# Mutating a minibinder against a DUF4440 domain-containing protein

Our target is a DUF4440 domain-containing protein from Bacillaceae.

Target sequence: MNETIITLSTGEQIRTEAPEQQLLEHITNNQGMMNKAFVVIGDVHIATAHIVKIESTVEENKRPDQLEQTDNSVSSKQIEQTDQVVTPNQFELLEQELLEAMQTRDIFALDTFLHDDLVFINHEGSYVTKEMDLEAHRTLAVRYTKVSSTDLQIKPTKDGAVTISRIRLEGQEGDEKISGDFIYTRVWQLIGEQYQVIAGHCSML

Starting minibinder: NPFLDGMSLEQLQEYVRGFRHFVNPFLMAVEARARDVARNPGSPDYQEKARRLIELIFIYQELREIYLYQRSYLYRRVAEES

Backbone model:
Amino acid sequence: MNETIITLSTGEQIRTEAPEQQLLEHITNNQGMMNKAFVVIGDVHIATAHIVKIESTVEENKRPDQLEQTDNSVSSKQIEQTDQVVTPNQFELLEQELLEAMQTRDIFALDTFLHDDLVFINHEGSYVTKEMDLEAHRTLAVRYTKVSSTDLQIKPTKDGAVTISRIRLEGQEGDEKISGDFIYTRVWQLIGEQYQVIAGHCSML
Amino acid sequence: NPFLDGMSLEQLQEYVRGFRHFVNPFLMAVEARARDVARNPGSPDYQEKARRLIELIFIYQELREIYLYQRSYLYRRVAEES
């Protein structure tokens, strides 16, 4: 059986009978960018790829810790012992992406940026957990139509950064319109290979 | 990774952002189908629905891991190039 092996950016391998070029056309647009909402691999469904996996992937399917071993091992050998260099530009991007996720109600992105044990204190002094925050977005208990930062300070820490940002919020919380400026403090921490927010607080200006 | 290495930083940011939007509907689909399976345990097609849900969860988990790898790659590259 001739199989096309697709090595993904994570180092994972997916095996399929489909020709390589057909698969590339399936997952990219005519400009080489991923813009499809759904990917079909192998015999159209992973259900069928699951059946193929049982028959053909037993000997070769082992993926030994590629996500945490390959890239992290290289950087941790030299850079981790050098007091972890944290640059302001990456936290500027992380903050930008988090704010966009809030404005677009991107639950998946929020789930991946927020630590499961997040401790957030809102402008009323109330604790907000990650699950409370996600659920508020899911149910439209909050809907932010504008989330924009004008001042961003980044203070590096050993394994992350503290960000302090002035954020213009517009939208709806429950029955109330929100229109104002807030100061957000967030603690970003490296958790495995991902920076996540582990704590935060906001004050109304 | 030769595919990711070949992109400019701007191209990479747009690609990773696009991939994020591609993955999000899979999470939504998993959640909707999980609710359907949980609420209809007596349906004649329950076992087939449950099997399809498990397969969808597997697909979602693979896509999530790919996205997180690409996101980490992007941010490391931002750090190295700034």

Every structure and every change in binding here comes from computation, not from measurement.

## F58P/Y75F

We begin in the binder's third helix, where Phe58 rests against target Ile46, and Tyr75 against target Leu93 and Leu94. They become proline and phenylalanine.

The result is a predicted loss, with no reliable bound structure. Proline may disrupt the helix, but we cannot separate that from the removal of tyrosine's hydroxyl. The starting design remains the current lead.

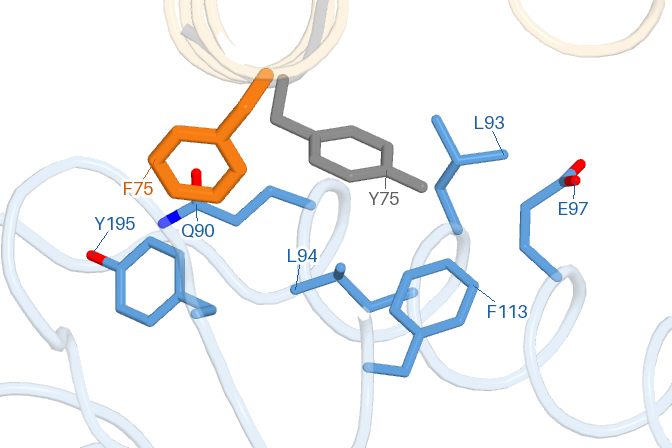
Y75F near target Leu93 and Leu94, with the old side chain gray, the new one orange and target residues blue. Dashes in these pictures mark polar contacts in a single prediction; the text goes by what most predictions agree on, which may be fewer bonds.

## F58L

Now we change Phe58 alone, offering target Ile46 a leucine, which is hydrophobic and comfortable in helices.

This is computed to be unfavorable, and the binder's placement becomes uncertain. Perhaps the ring's size or shape matters in this design.

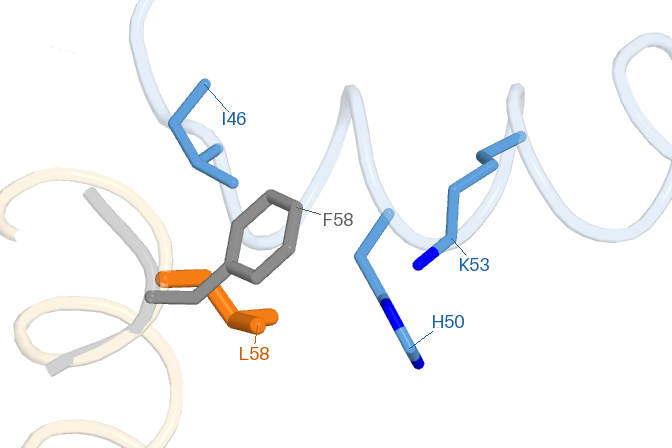
F58L with target Ile46, His50 and Lys53.

## N1D/M28E

Next we introduce two acids. Binder Asn1, in the terminal loop, has no consistent partner, while Met28, in the second helix, grazes target Ile107.

The variant is expected to be a weaker binder. We get no dependable complex, and the sparse original contacts do not explain why.

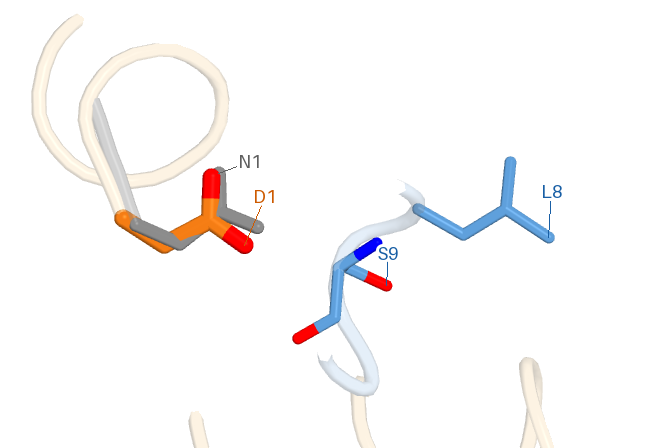
N1D with target Leu8 and Ser9.

## N24F

Asn24, in the binder's second helix, lies against target Phe108 and hydrogen-bonds to its backbone. Suppose we put phenylalanine there.

We get a predicted loss, without a trustworthy pose. A phenyl ring cannot make that hydrogen bond, and its bulk may fit poorly.

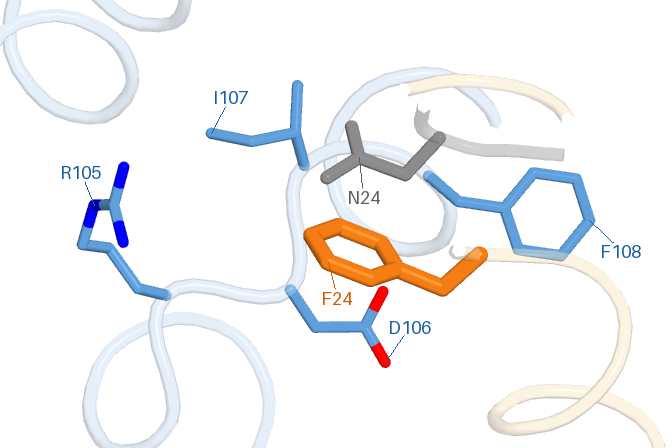
N24F beside target Arg105, Asp106, Ile107 and Phe108.

## E14W/N24Y

Here the same asparagine, partner of target Phe108, becomes tyrosine. Glu14, on the same helix and without a lasting contact, becomes tryptophan.

The pair is computed to be unfavorable, and no clear binding mode emerges. That fits a need for a small polar residue at 24, although the tryptophan could contribute.

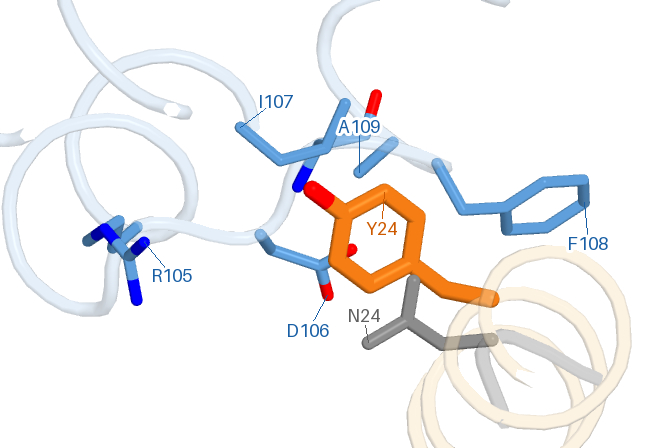
N24Y beside the target stretch from Arg105 to Ala109.

## V78L

Near the end of the binder's third helix, Val78 meets target Asn89 and Gln90. Leucine lengthens the side chain.

The outcome is a predicted loss. The complex is too uncertain to inspect, so crowding by the extra length is only a guess.

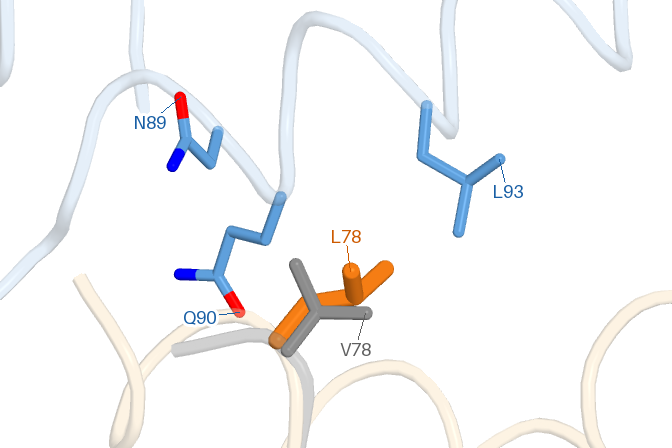
V78L with target Asn89, Gln90 and Leu93.

## R76L

Two positions back, binder Arg76 only brushes target Glu193. We exchange it for leucine, removing a positive charge.

This brings a large predicted gain, and the variant becomes the current lead. Notice that Leu76 has no stable contact with the target, and the binder sits in a different pose. The benefit is presumably indirect, since the local contacts do not account for it.

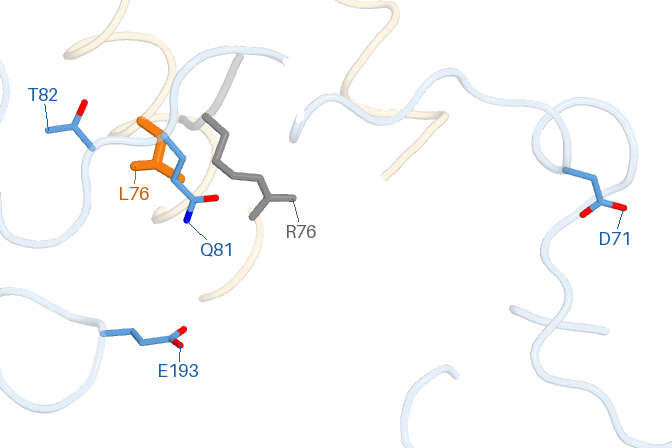
R76L with target Asp71, Gln81, Thr82 and Glu193.

## N24F on the R76L background

In the current lead, Asn24 touches target Asp106 and Phe108 and hydrogen-bonds to the backbone of Ile107 and Phe108. We try phenylalanine in this setting.

It is computed to be strongly unfavorable, leaving no convincing pose. The same mutation now costs us in two backgrounds, which suggests that the amide's bonds to the target backbone matter.

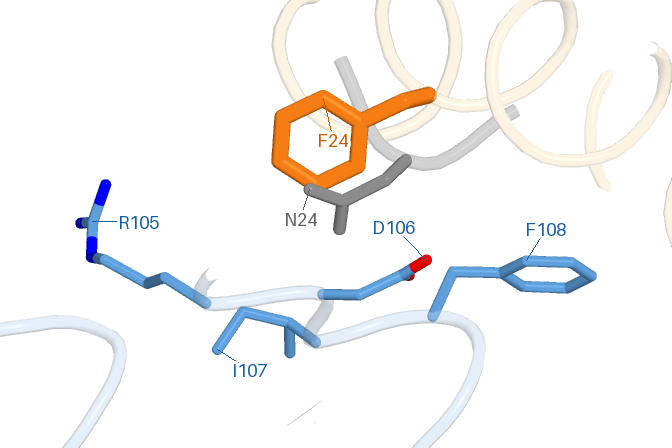
N24F alongside target Asp106, Ile107 and Phe108.

## Q61A

Gln61, in the binder's third helix, makes no persistent contact with the target. We trim it to alanine.

This variant is expected to be a much weaker binder. Ala61 has no steady partner either, yet the binder docks differently. The contacts at this position offer no explanation.

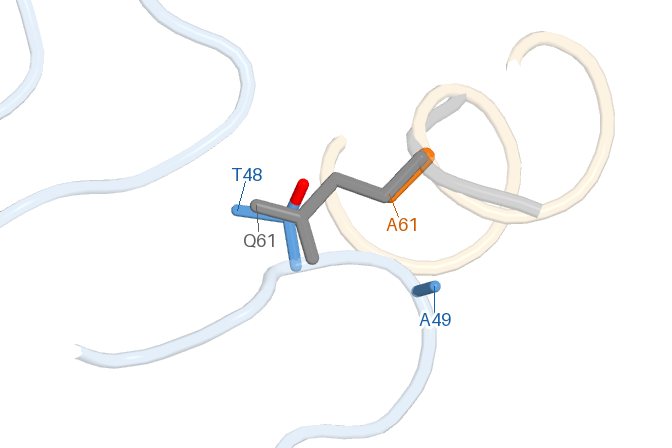
Q61A with target Thr48 and Ala49.

## R52E/F58L

On the same helix, we reverse the charge of Arg52, which forms a salt bridge with target Asp43. We also put leucine in place of Phe58, which has no regular contact in the current lead.

Together they give a large predicted loss. Glu52 drops the bridge, and Leu58 reaches target Leu23 and Ile27 as the pose shifts. Binder Val37 and Ala38 pick up target Ile14, and binder Arg39 pairs with target Glu12. Meanwhile, binder Arg17 loses its salt bridge to target Glu100, and binder Arg20 its packing against target Asp106. The new contacts apparently cannot repay what the arginines give up.

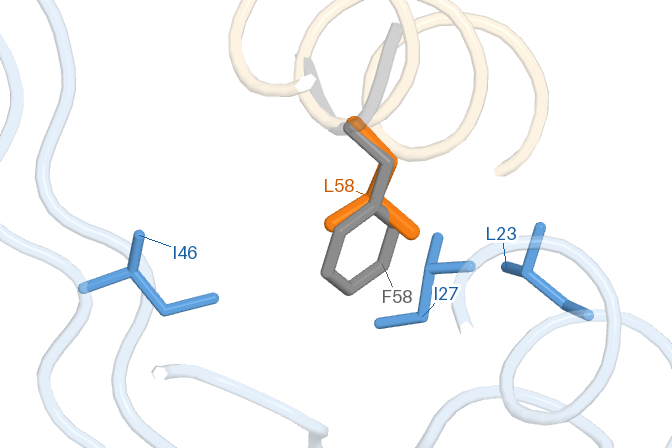
F58L with target Leu23, Ile27 and Ile46.

## Q61A/Y75L

Now we combine alanine at binder Gln61, which lacks a steady partner, with leucine at Tyr75, whose ring lies against target Leu93 and Leu94.

The combination is computed to be strongly favorable, so both mutations join R76L in the current lead. In a different pose, Ala61 skims target Asn35, while Leu75 nestles against target Gln90 and Leu94 and hydrogen-bonds through its own backbone to Gln90.

Because Q61A alone is a large predicted loss, Y75L makes the difference when Ala61 is present. The more compact leucine may seat the helix better, though we never see it without Ala61.

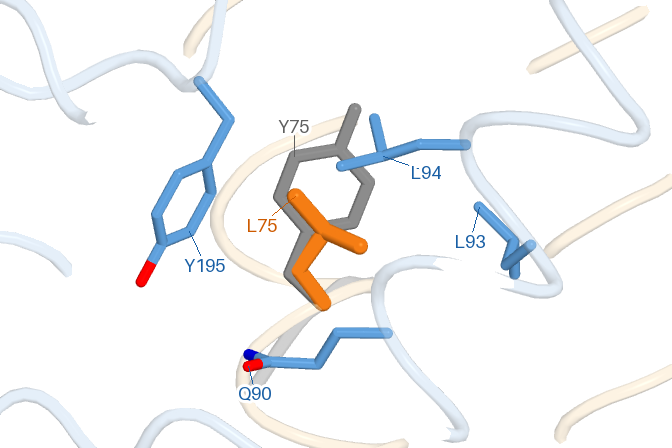
Y75L among target Gln90, Leu93, Leu94 and Tyr195.

## Q47E/L75Q

Gln47, early in the binder's third helix, lightly touches target Arg15 and becomes glutamate. Leu75, with its contacts to target Gln90 and Leu94, becomes glutamine.

The predicted loss is large. Glu47 hydrogen-bonds to target Thr16 and the backbone of Glu17, but sits near Glu17's negative charge. Gln75 keeps only Leu94. As the binder shifts, its Ser72 gains a hydrogen bond to the backbone of target Glu193, while its Gln13 and Arg20 lose hydrogen bonds around target Glu97. Charge repulsion, poorer hydrophobic packing or both could be responsible.

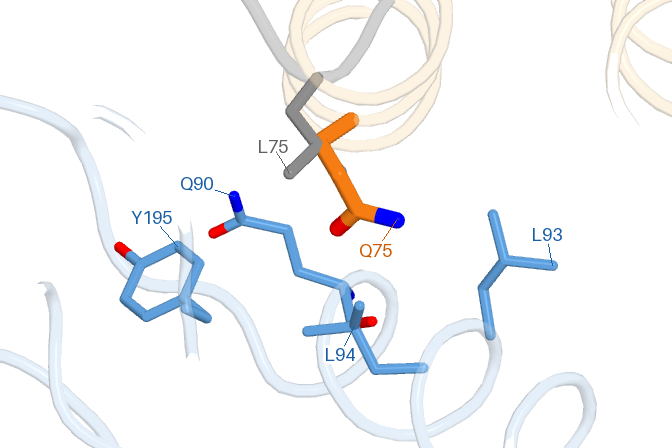
L75Q among target Gln90, Leu93, Leu94 and Tyr195.

## R35F

Back in the binder's second helix, Arg35 has a glancing contact with target Asp43. We substitute phenylalanine.

We get what is expected to be a far weaker binder. Phe35 finds no lasting partner, and the pose moves. Binder Arg20 and Leu27 gain packing against target Asp106 and Ile107, respectively, but binder Arg20 and Asn24 lose their hydrogen bonds to the backbone of target Glu97 and Arg105. The cost may therefore arise away from the mutation.

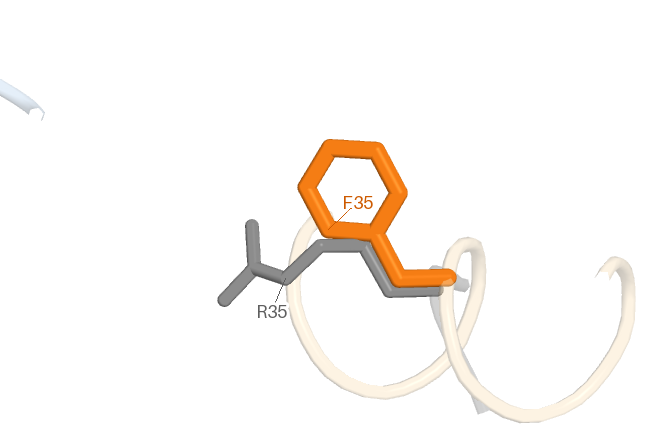
R35F, with no target residue near enough to be drawn.

## E55G/Y60F

Both mutations lie in the binder's third helix. Glu55 has no consistent target contact, and Tyr60 leans on target Phe108.

This pair is computed to be highly unfavorable. Phe60 still meets Phe108, but the binder shifts and its Ala79 leaves target Val85. Glycine may loosen the helix, although the missing hydroxyl could also matter.

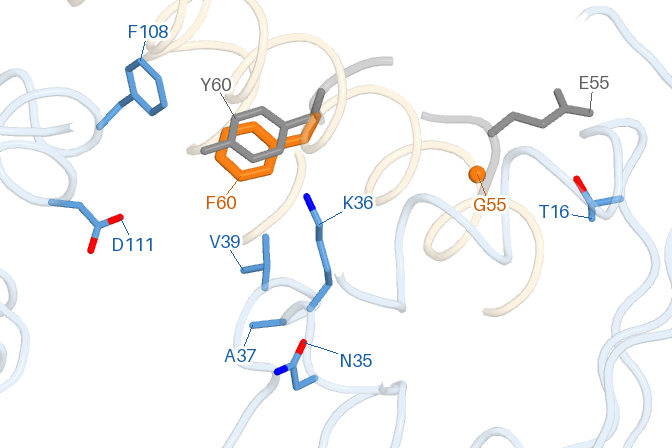
E55G/Y60F with nearby target residues, including Thr16, Asn35, Phe108 and Asp111.

## Y46Q/S72M

Binder Tyr46 just reaches target Glu12, and Ser72, further along the third helix, hydrogen-bonds to target Gln194. They become glutamine and methionine.

A large predicted loss follows, with no credible bound arrangement. Methionine is bulkier than serine and lacks its hydroxyl, which is a plausible cause, but we cannot rule out Y46Q.

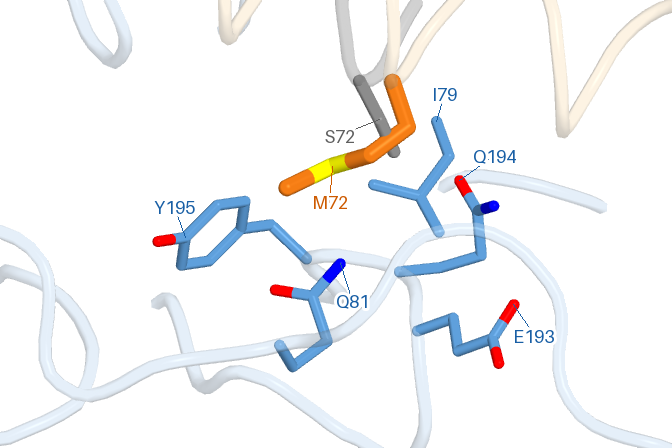
S72M with target Ile79, Glu193 and Gln194.

## E55Q/S72T

We neutralize binder Glu55, which has no stable partner, and give threonine to position 72, where serine bonds to target Gln194.

Predicted binding is essentially unchanged, and we keep the current lead. The pose shifts, with Gln55 still unengaged, while Thr72 retains the hydrogen bond and adds contact with target Ile79. Keeping a small hydroxyl side chain may be why the change is tolerated.

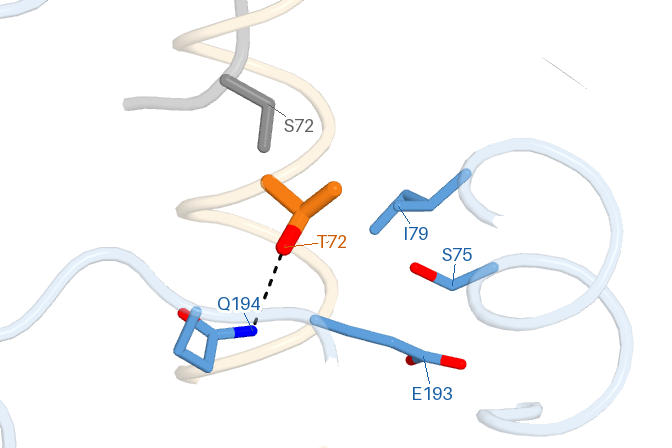
S72T with target Ser75, Ile79, Glu193 and Gln194.

## Q61A/Y75L/R76L

Our best design carries these three mutations and is expected to be a much stronger binder than the start, with a confidently modelled interface.

Final sequence: NPFLDGMSLEQLQEYVRGFRHFVNPFLMAVEARARDVARNPGSPDYQEKARRLIELIFIYAELREIYLYQRSYLLLRVAEES

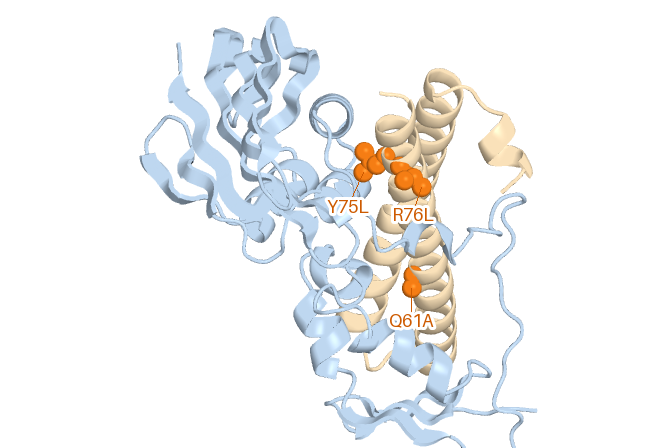
The whole final complex, with the target pale blue, the binder pale orange and the Q61A/Y75L/R76L side chains as orange spheres.

So what does this target want? The predictions favor surrounding its Phe108 with hydrophobic and aromatic side chains, here binder Val23, Leu27, Tyr60 and Tyr67. Beside them, binder position 24 suits a small amide that can bond to the target backbone. Complementary charges frame this patch: binder Arg17 and Arg20 engage the target's Glu97, Glu100 and Asp106 cluster, binder Arg64 pairs with target Asp111, and binder Glu31 with target Arg138. Apart from Asn24, these roles rest on modelled contacts alone.

Further along the third helix, binder Leu68 and Arg71 hold target Thr112 and Gln194. The predictions favor serine or threonine at binder position 72, leucine at 75 in the company of Ala61, leucine over arginine at 76, and valine over leucine at 78.

They argue against aromatic rings at 24 and phenylalanine at 35 and, more tentatively, against proline or glycine within the third helix. They also advise care at positions that scarcely touch the target, because a mutation there can reposition the whole binder and change predicted binding sharply in either direction.